Q: What is the target, and where is its site?

A: It is a MoaD/ThiS family protein from Actinomycetes. The site spans two short helical stretches, nearby loops and the C-terminal tail. Every structure and binding outcome here is computed rather than measured.

Q: The target sequence is: MPHLIVPGSWHNVTSGKVRSELPAANLRELLDTFVRSHPEAGYRLYSPAGELLPYHLFLVDGEQVPRTTPADDVELAPGSRVEIIAPLAGG

The starting 71-residue minibinder is: PSAMVRRLIKVVKEAIKNGETDKKEILRKLFKEVPEDLKEVVESQFEAFAAYGKKGLKLFLEELEEIADNQ

Call the best design so far the template. Relative to this first template, would the binder substitutions p.Pro1Asn + p.Gln71Leu be expected to raise or lower binding?

A: Neither; predicted binding stays about the same. The starting binder has no reliable placement on the target, and these changes at its two ends do not supply one. It remains the template.

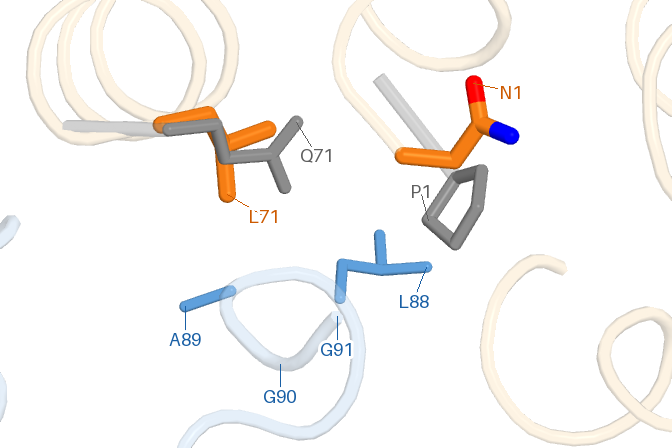
The binder's p.Pro1Asn + p.Gln71Leu is shown with target Leu88 to Gly91, with old side chains gray, new ones orange and target residues blue. Throughout, dashed lines are the polar contacts of just the one model drawn; only those that persist from model to model count as bonds in the text.

Q: What is the expected binding outcome of p.Pro1Ser + p.Ser44Glu?

A: Probably improved binding, and this becomes the template. The binder now takes a defined position: its Ser1 rests against target Gly91, and its Glu44, on helix 3, forms a salt bridge with target Arg67. That charge pair plausibly anchors the helix, although the two substitutions' effects cannot be separated.

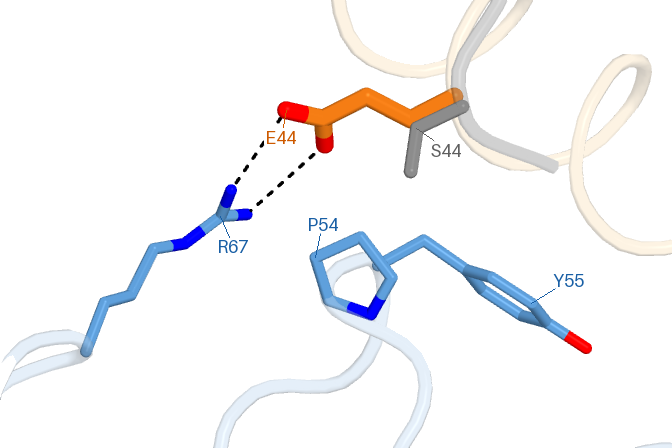
The binder's p.Ser44Glu is shown with target Pro54, Tyr55 and Arg67.

Q: How does p.Ala48Gly + p.Glu62Gln stack up against the template?

A: Ahead of it in predicted binding, so both are carried forward. Binder Ala48 lies against target Leu53 and Tyr55, whereas glycine only grazes Leu53. On binder helix 4, Gln62 keeps a faint contact with target Arg44 and also brushes Asn12 and Val13. Elsewhere, binder Glu40 gains a salt bridge to target Arg67, while binder Phe49 and Asn70 reach target Arg44 and Ser9, respectively. Removing a methyl group or a charge may let the helices settle differently.

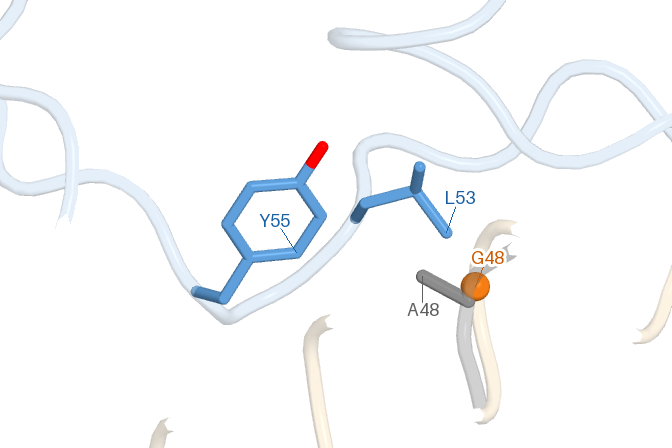
The binder's p.Ala48Gly is shown with target Leu53 and Tyr55.

Q: In what direction, if any, would p.Glu44Phe + p.Gln71Asn move binding?

A: Sharply downward, by prediction. Binder Phe44 lies against target Pro54 and Tyr55, but the salt bridges from binder positions 44 and 40 to target Arg67 both disappear. Binder Asn71 also loses a light touch on the target's tail. The ring's packing may be poor compensation for leaving the arginine.

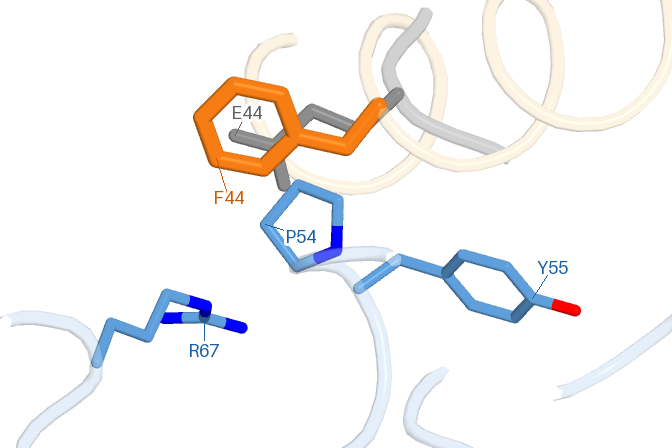
The binder's p.Glu44Phe is shown with target Pro54, Tyr55 and Arg67.

Q: Does p.Glu63Tyr + p.Glu66Gln make this a weaker binder?

A: Yes, it is predicted to be far weaker, with no dependable placement. In the template, both helix 4 glutamates meet target Arg44: Glu63 packs against it, and Glu66 forms a salt bridge while also hydrogen bonding to target Asn12. Removing two negative charges beside an arginine probably undermines this patch.

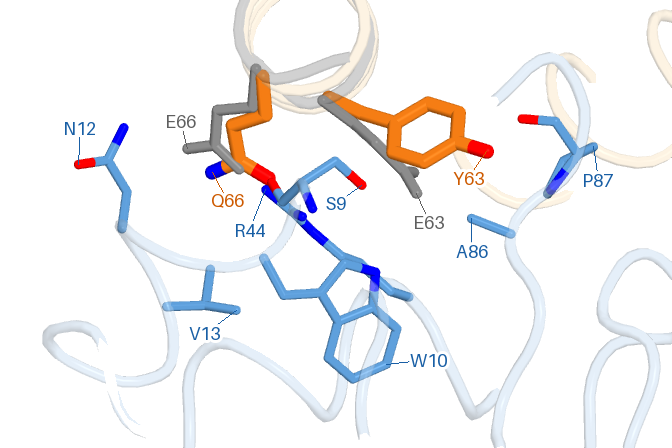
The p.Glu63Tyr + p.Glu66Gln design is laid onto the template's pose, with target Ser9, Asn12 and Arg44.

Q: Is complex formation favoured or disfavoured by p.Leu8Ile + p.Tyr52Met?

A: Strongly disfavoured in the prediction, which no longer places the binder with confidence. Binder Leu8, on helix 1, only skims target Leu88. Binder Tyr52, on helix 3, sits against target Tyr43, Ser47 and Pro48 and hydrogen bonds to the backbone of Tyr46 and Ser47. Methionine has neither ring nor hydroxyl, making it the likelier cause, though it is not isolated.

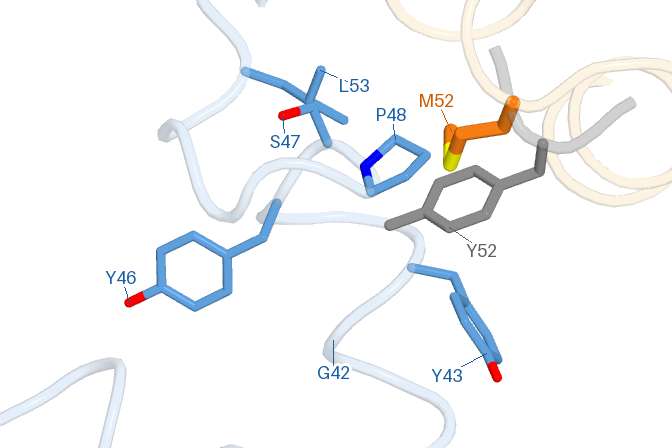
The binder's p.Tyr52Met is shown with target Tyr43, Tyr46, Ser47 and Pro48.

Q: Would p.Glu44Ser + p.Gln62Glu be expected to raise or lower binding?

A: Lower it, most likely. Both restore starting residues. Binder Ser44 touches target Tyr55, but target Arg67 loses its salt bridges to binder positions 44 and 40. Binder residue 62 stays peripheral in either form, so the lost charge pairing is the more evident explanation.

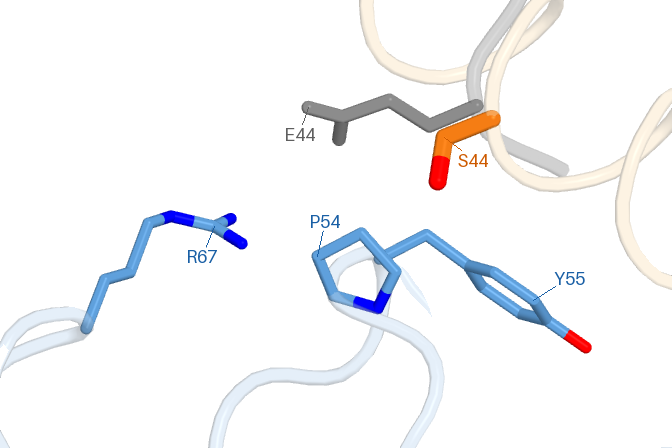
The binder's p.Glu44Ser is shown with target Pro54, Tyr55 and Arg67.

Q: What outcome is expected from p.Glu63Gln + p.Asn70His?

A: Probably much diminished binding. Binder Gln63 still meets target Arg44, and binder His70 still meets target Gly8 and Ser9, although binder Glu40 loses its salt bridge. These contacts hardly explain so large a drop; less negative charge near target Arg44 may contribute.

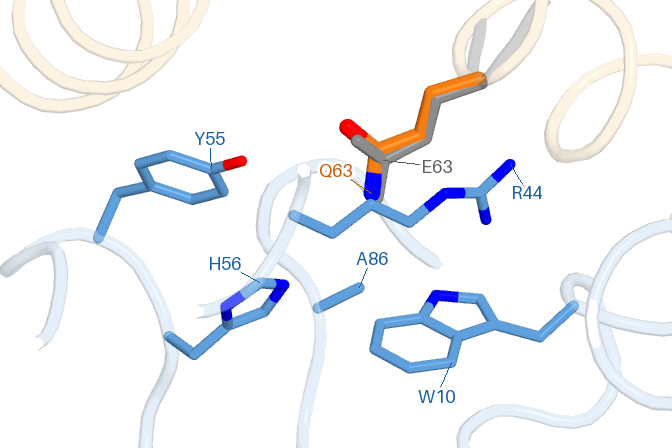
The binder's p.Glu63Gln is shown with target Trp10, Arg44 and Tyr55.

Q: How does p.Glu44Phe + p.Glu63Arg compare with the template?

A: Far behind it in modelled binding, and without a settled position. Phenylalanine removes a charge partner of target Arg67, while the new arginine puts positive charge where binder Glu63 meets target Arg44. Lost attraction and added repulsion could both matter.

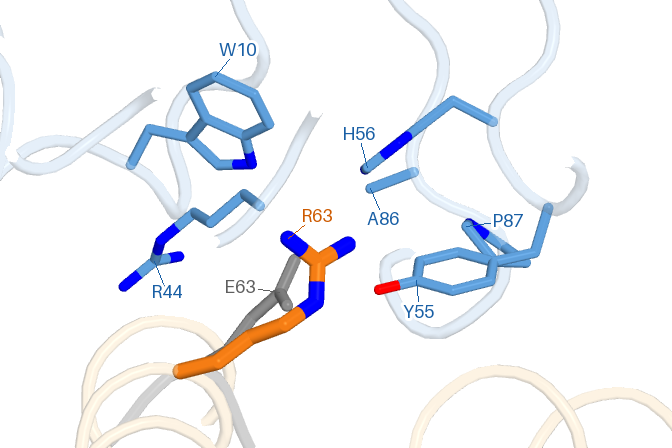
The binder's p.Glu63Arg is shown with target Arg44, Tyr55 and His56.

Q: Which way, if at all, would p.Gly48Tyr + p.Glu66Leu move binding?

A: Steeply downward in the prediction, with no trustworthy docking. Tyrosine at binder position 48 may crowd target Leu53. Leucine at binder position 66 can make neither the hydrogen bond to target Asn12 nor the salt bridge to target Arg44. Either could be responsible.

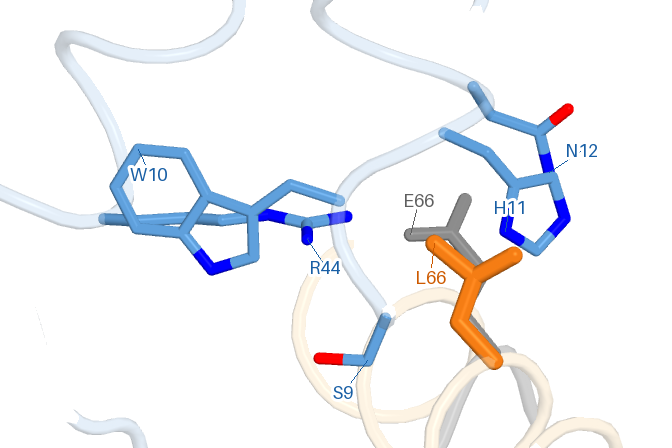
The binder's p.Glu66Leu is laid onto the template's pose, with target Ser9, Asn12 and Arg44.

Q: Does p.Glu66Asp make this a weaker binder?

A: No, a far stronger one by prediction, and it becomes the template. Like the glutamate, binder Asp66 lies against target Ser9 and Asn12, hydrogen bonds to Asn12 and pairs with Arg44, so the contacts alone do not explain the gain. One methylene shorter, aspartate may hold the same charge in place with less flexibility to lose. Binder Glu40 gives up its bridge to target Arg67, suggesting that bridge is dispensable.

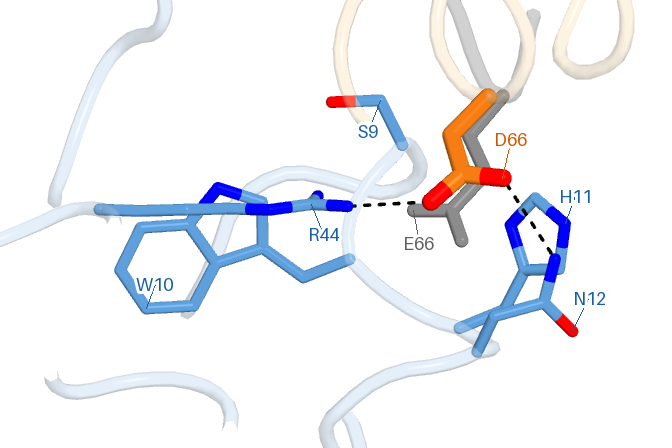
The binder's p.Glu66Asp is shown with target Ser9, Asn12 and Arg44.

Q: Does p.Phe49Asp + p.Asp66Ser favour or disfavour the complex?

A: It is predicted to disfavour it. Binder Phe49 rests on target Tyr43 and Arg44, whereas aspartate scarcely reaches Tyr43. Binder Ser66 hydrogen bonds to target Arg44 and the Ser9 backbone, but cannot form a salt bridge. Those bonds, and a new contact between binder Val41 and target Leu88, apparently do not replace the ring and the charge pair.

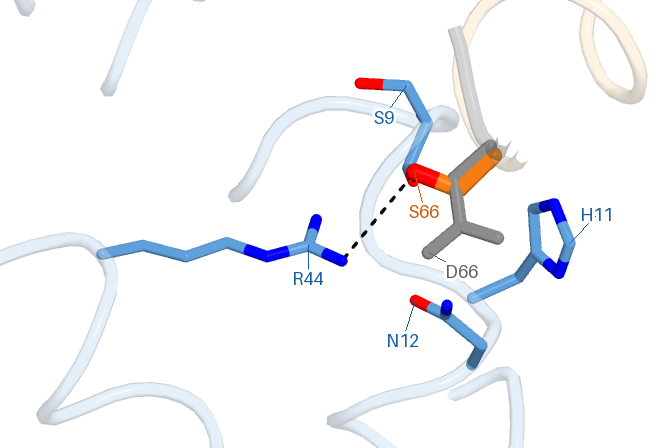
The binder's p.Asp66Ser is shown with target Ser9, Asn12 and Arg44.

Q: Relative to the template, should p.Val42Ala + p.Glu44Ile raise or lower binding?

A: It is expected to lower it greatly. Shrinking binder Val42 leaves little contact with target Leu88, although binder Val41 now reaches that leucine. Binder Ile44 stays against target Pro54 and Tyr55 but loses Arg67. Helix 3 thus seems to loosen at both a hydrophobic and a charged contact.

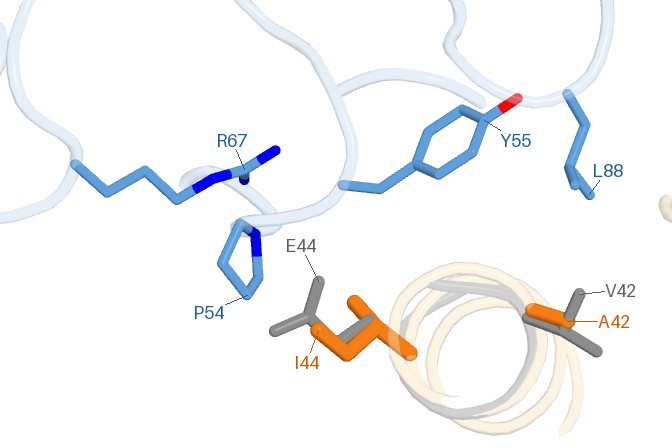
The binder's p.Val42Ala + p.Glu44Ile is shown with target Pro54, Tyr55, Arg67 and Leu88.

Q: What is the expected outcome of p.Glu44Met + p.Asp66Glu?

A: Probably a large loss of binding. Binder Met44 keeps target Pro54 and Tyr55 but not Arg67. Binder Glu66 still pairs with target Arg44, yet here loses the Ser9 contact and the Asn12 hydrogen bond. This fits a preference for the shorter acid, though methionine may share the blame.

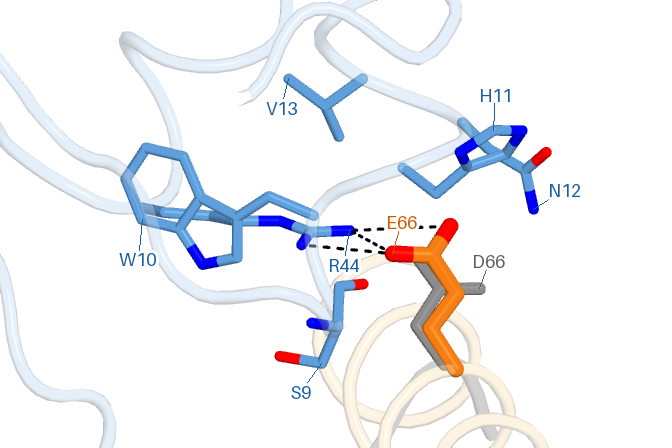
The binder's p.Asp66Glu is shown with target Ser9, Asn12 and Arg44.

Q: Where does p.Gly48Gln + p.Ile67Val stand against the template?

A: Far behind it in computed binding. Binder Ile67, on helix 4, touches target Ser9, Leu88 and Ala89, while the smaller valine keeps only Ser9. Binder Gln48 adds packing against target Leu53 and Tyr55, but binder Glu44 leaves target Pro54, and binder Glu63 loses a hydrogen bond to target Tyr55. Added bulk may be displacing its neighbours.

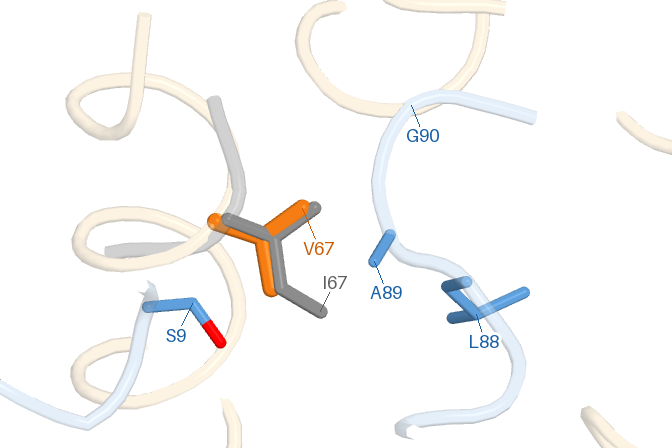
The binder's p.Ile67Val is shown with target Ser9, Leu88 and Ala89.

Q: In what direction, if any, would p.Val5Ala + p.Leu59Tyr shift binding?

A: Downward, as modelled. Binder Ala5 loses valine's slight contact with target Leu88, though binder Ser1, Met4 and Val41 now engage that residue. Binder Tyr59 rests on target Tyr43 as leucine does, but binder Lys55 loses both its packing and its hydrogen bond there. The larger ring may push the lysine aside.

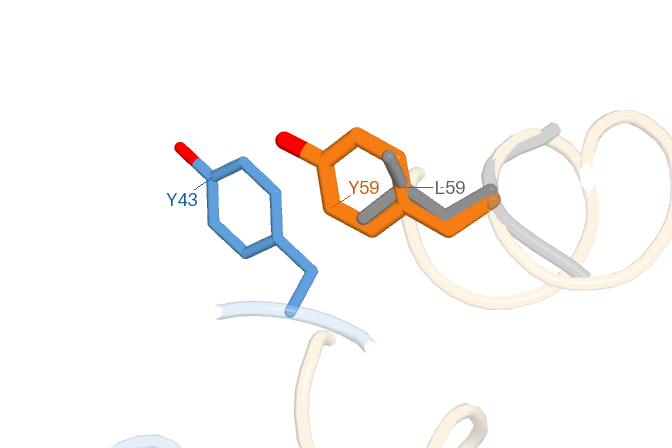
The binder's p.Leu59Tyr is shown with target Tyr43.

Q: Does p.Val41Ala + p.Glu63Arg weaken the binder?

A: Yes, severely in the prediction, which finds no convincing arrangement. In the template, binder Val41 sits against target Tyr55 and Pro87, and binder Glu63 hydrogen bonds to the same tyrosine while touching target Arg44. Alanine offers less hydrophobic surface, and the two arginines probably repel.

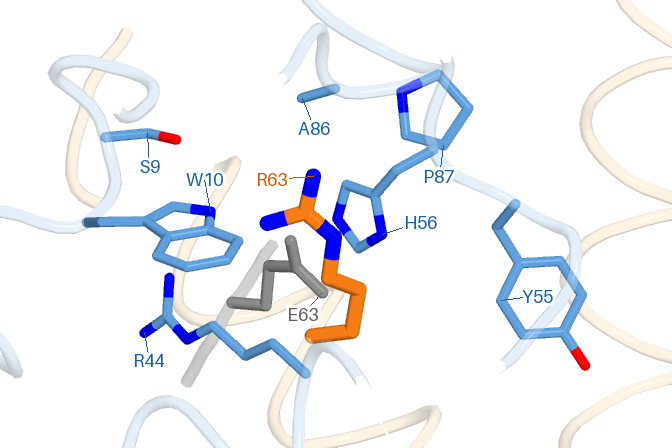
The binder's p.Glu63Arg is shown with target Arg44, Tyr55 and Pro87.

Q: Is complex formation favoured or disfavoured by p.Glu44Trp + p.Lys55Met?

A: Neither; it is predicted to be about unaffected, and the template stays. Binder Trp44 forms no salt bridge but spans target Pro54, Tyr55 and Arg67. Binder Met55 stays against target Tyr43 without lysine's hydrogen bond. An indole can interact favourably with arginine, which may explain why this design holds level while those that lose target Arg67 fall back.

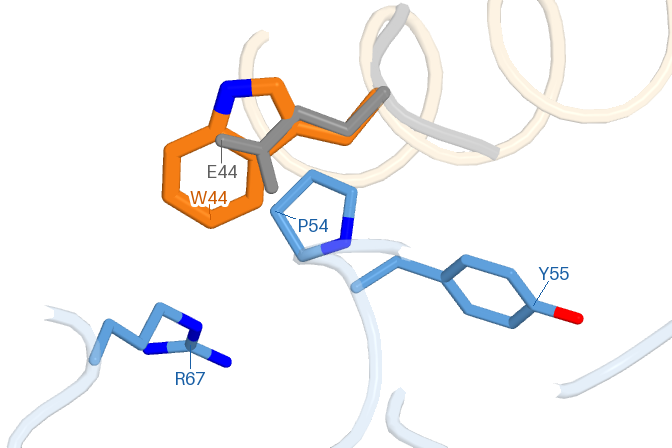
The binder's p.Glu44Trp is shown with target Pro54, Tyr55 and Arg67.

Q: Which design is best overall?

A: The one carrying p.Pro1Ser + p.Ser44Glu + p.Ala48Gly + p.Glu62Gln + p.Glu66Asp. It has a confidently modelled interface and is predicted to bind far better than the start. Its sequence is: SSAMVRRLIKVVKEAIKNGETDKKEILRKLFKEVPEDLKEVVEEQFEGFAAYGKKGLKLFLQELEDIADNQ

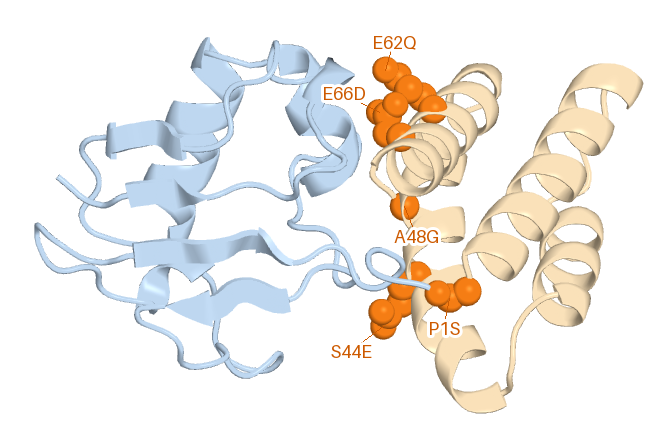
The whole final complex is shown with the target pale blue, the binder pale orange and side chains that differ from the start as orange spheres.

Q: What does this target want from a binder?

A: The predictions favour helices 3 and 4 presenting acids to two target arginines. The clearest preference, and the only one isolated by a single substitution, is aspartate over glutamate at binder position 66, facing target Ser9, Asn12 and Arg44. Binder Glu63 suits target Arg44 and Tyr55. Binder position 44 appears to need to reach target Arg67, through glutamate or possibly tryptophan.

Around these, the favoured design has closely fitted packing. Binder Phe49, Tyr52, Lys55 and Leu59 gather around target Tyr43, with Tyr52 also hydrogen bonding to the target's backbone. Binder Val41 covers target Tyr55 and Pro87, and binder Val42 and Ile67 hold target Leu88.

Judging from paired substitutions, the predictions argue against neutralising binder positions 63 and 66, making 63 positive, removing the rings at 49 and 52, trimming 41, 42 or 67, and adding bulk at 48 or 59.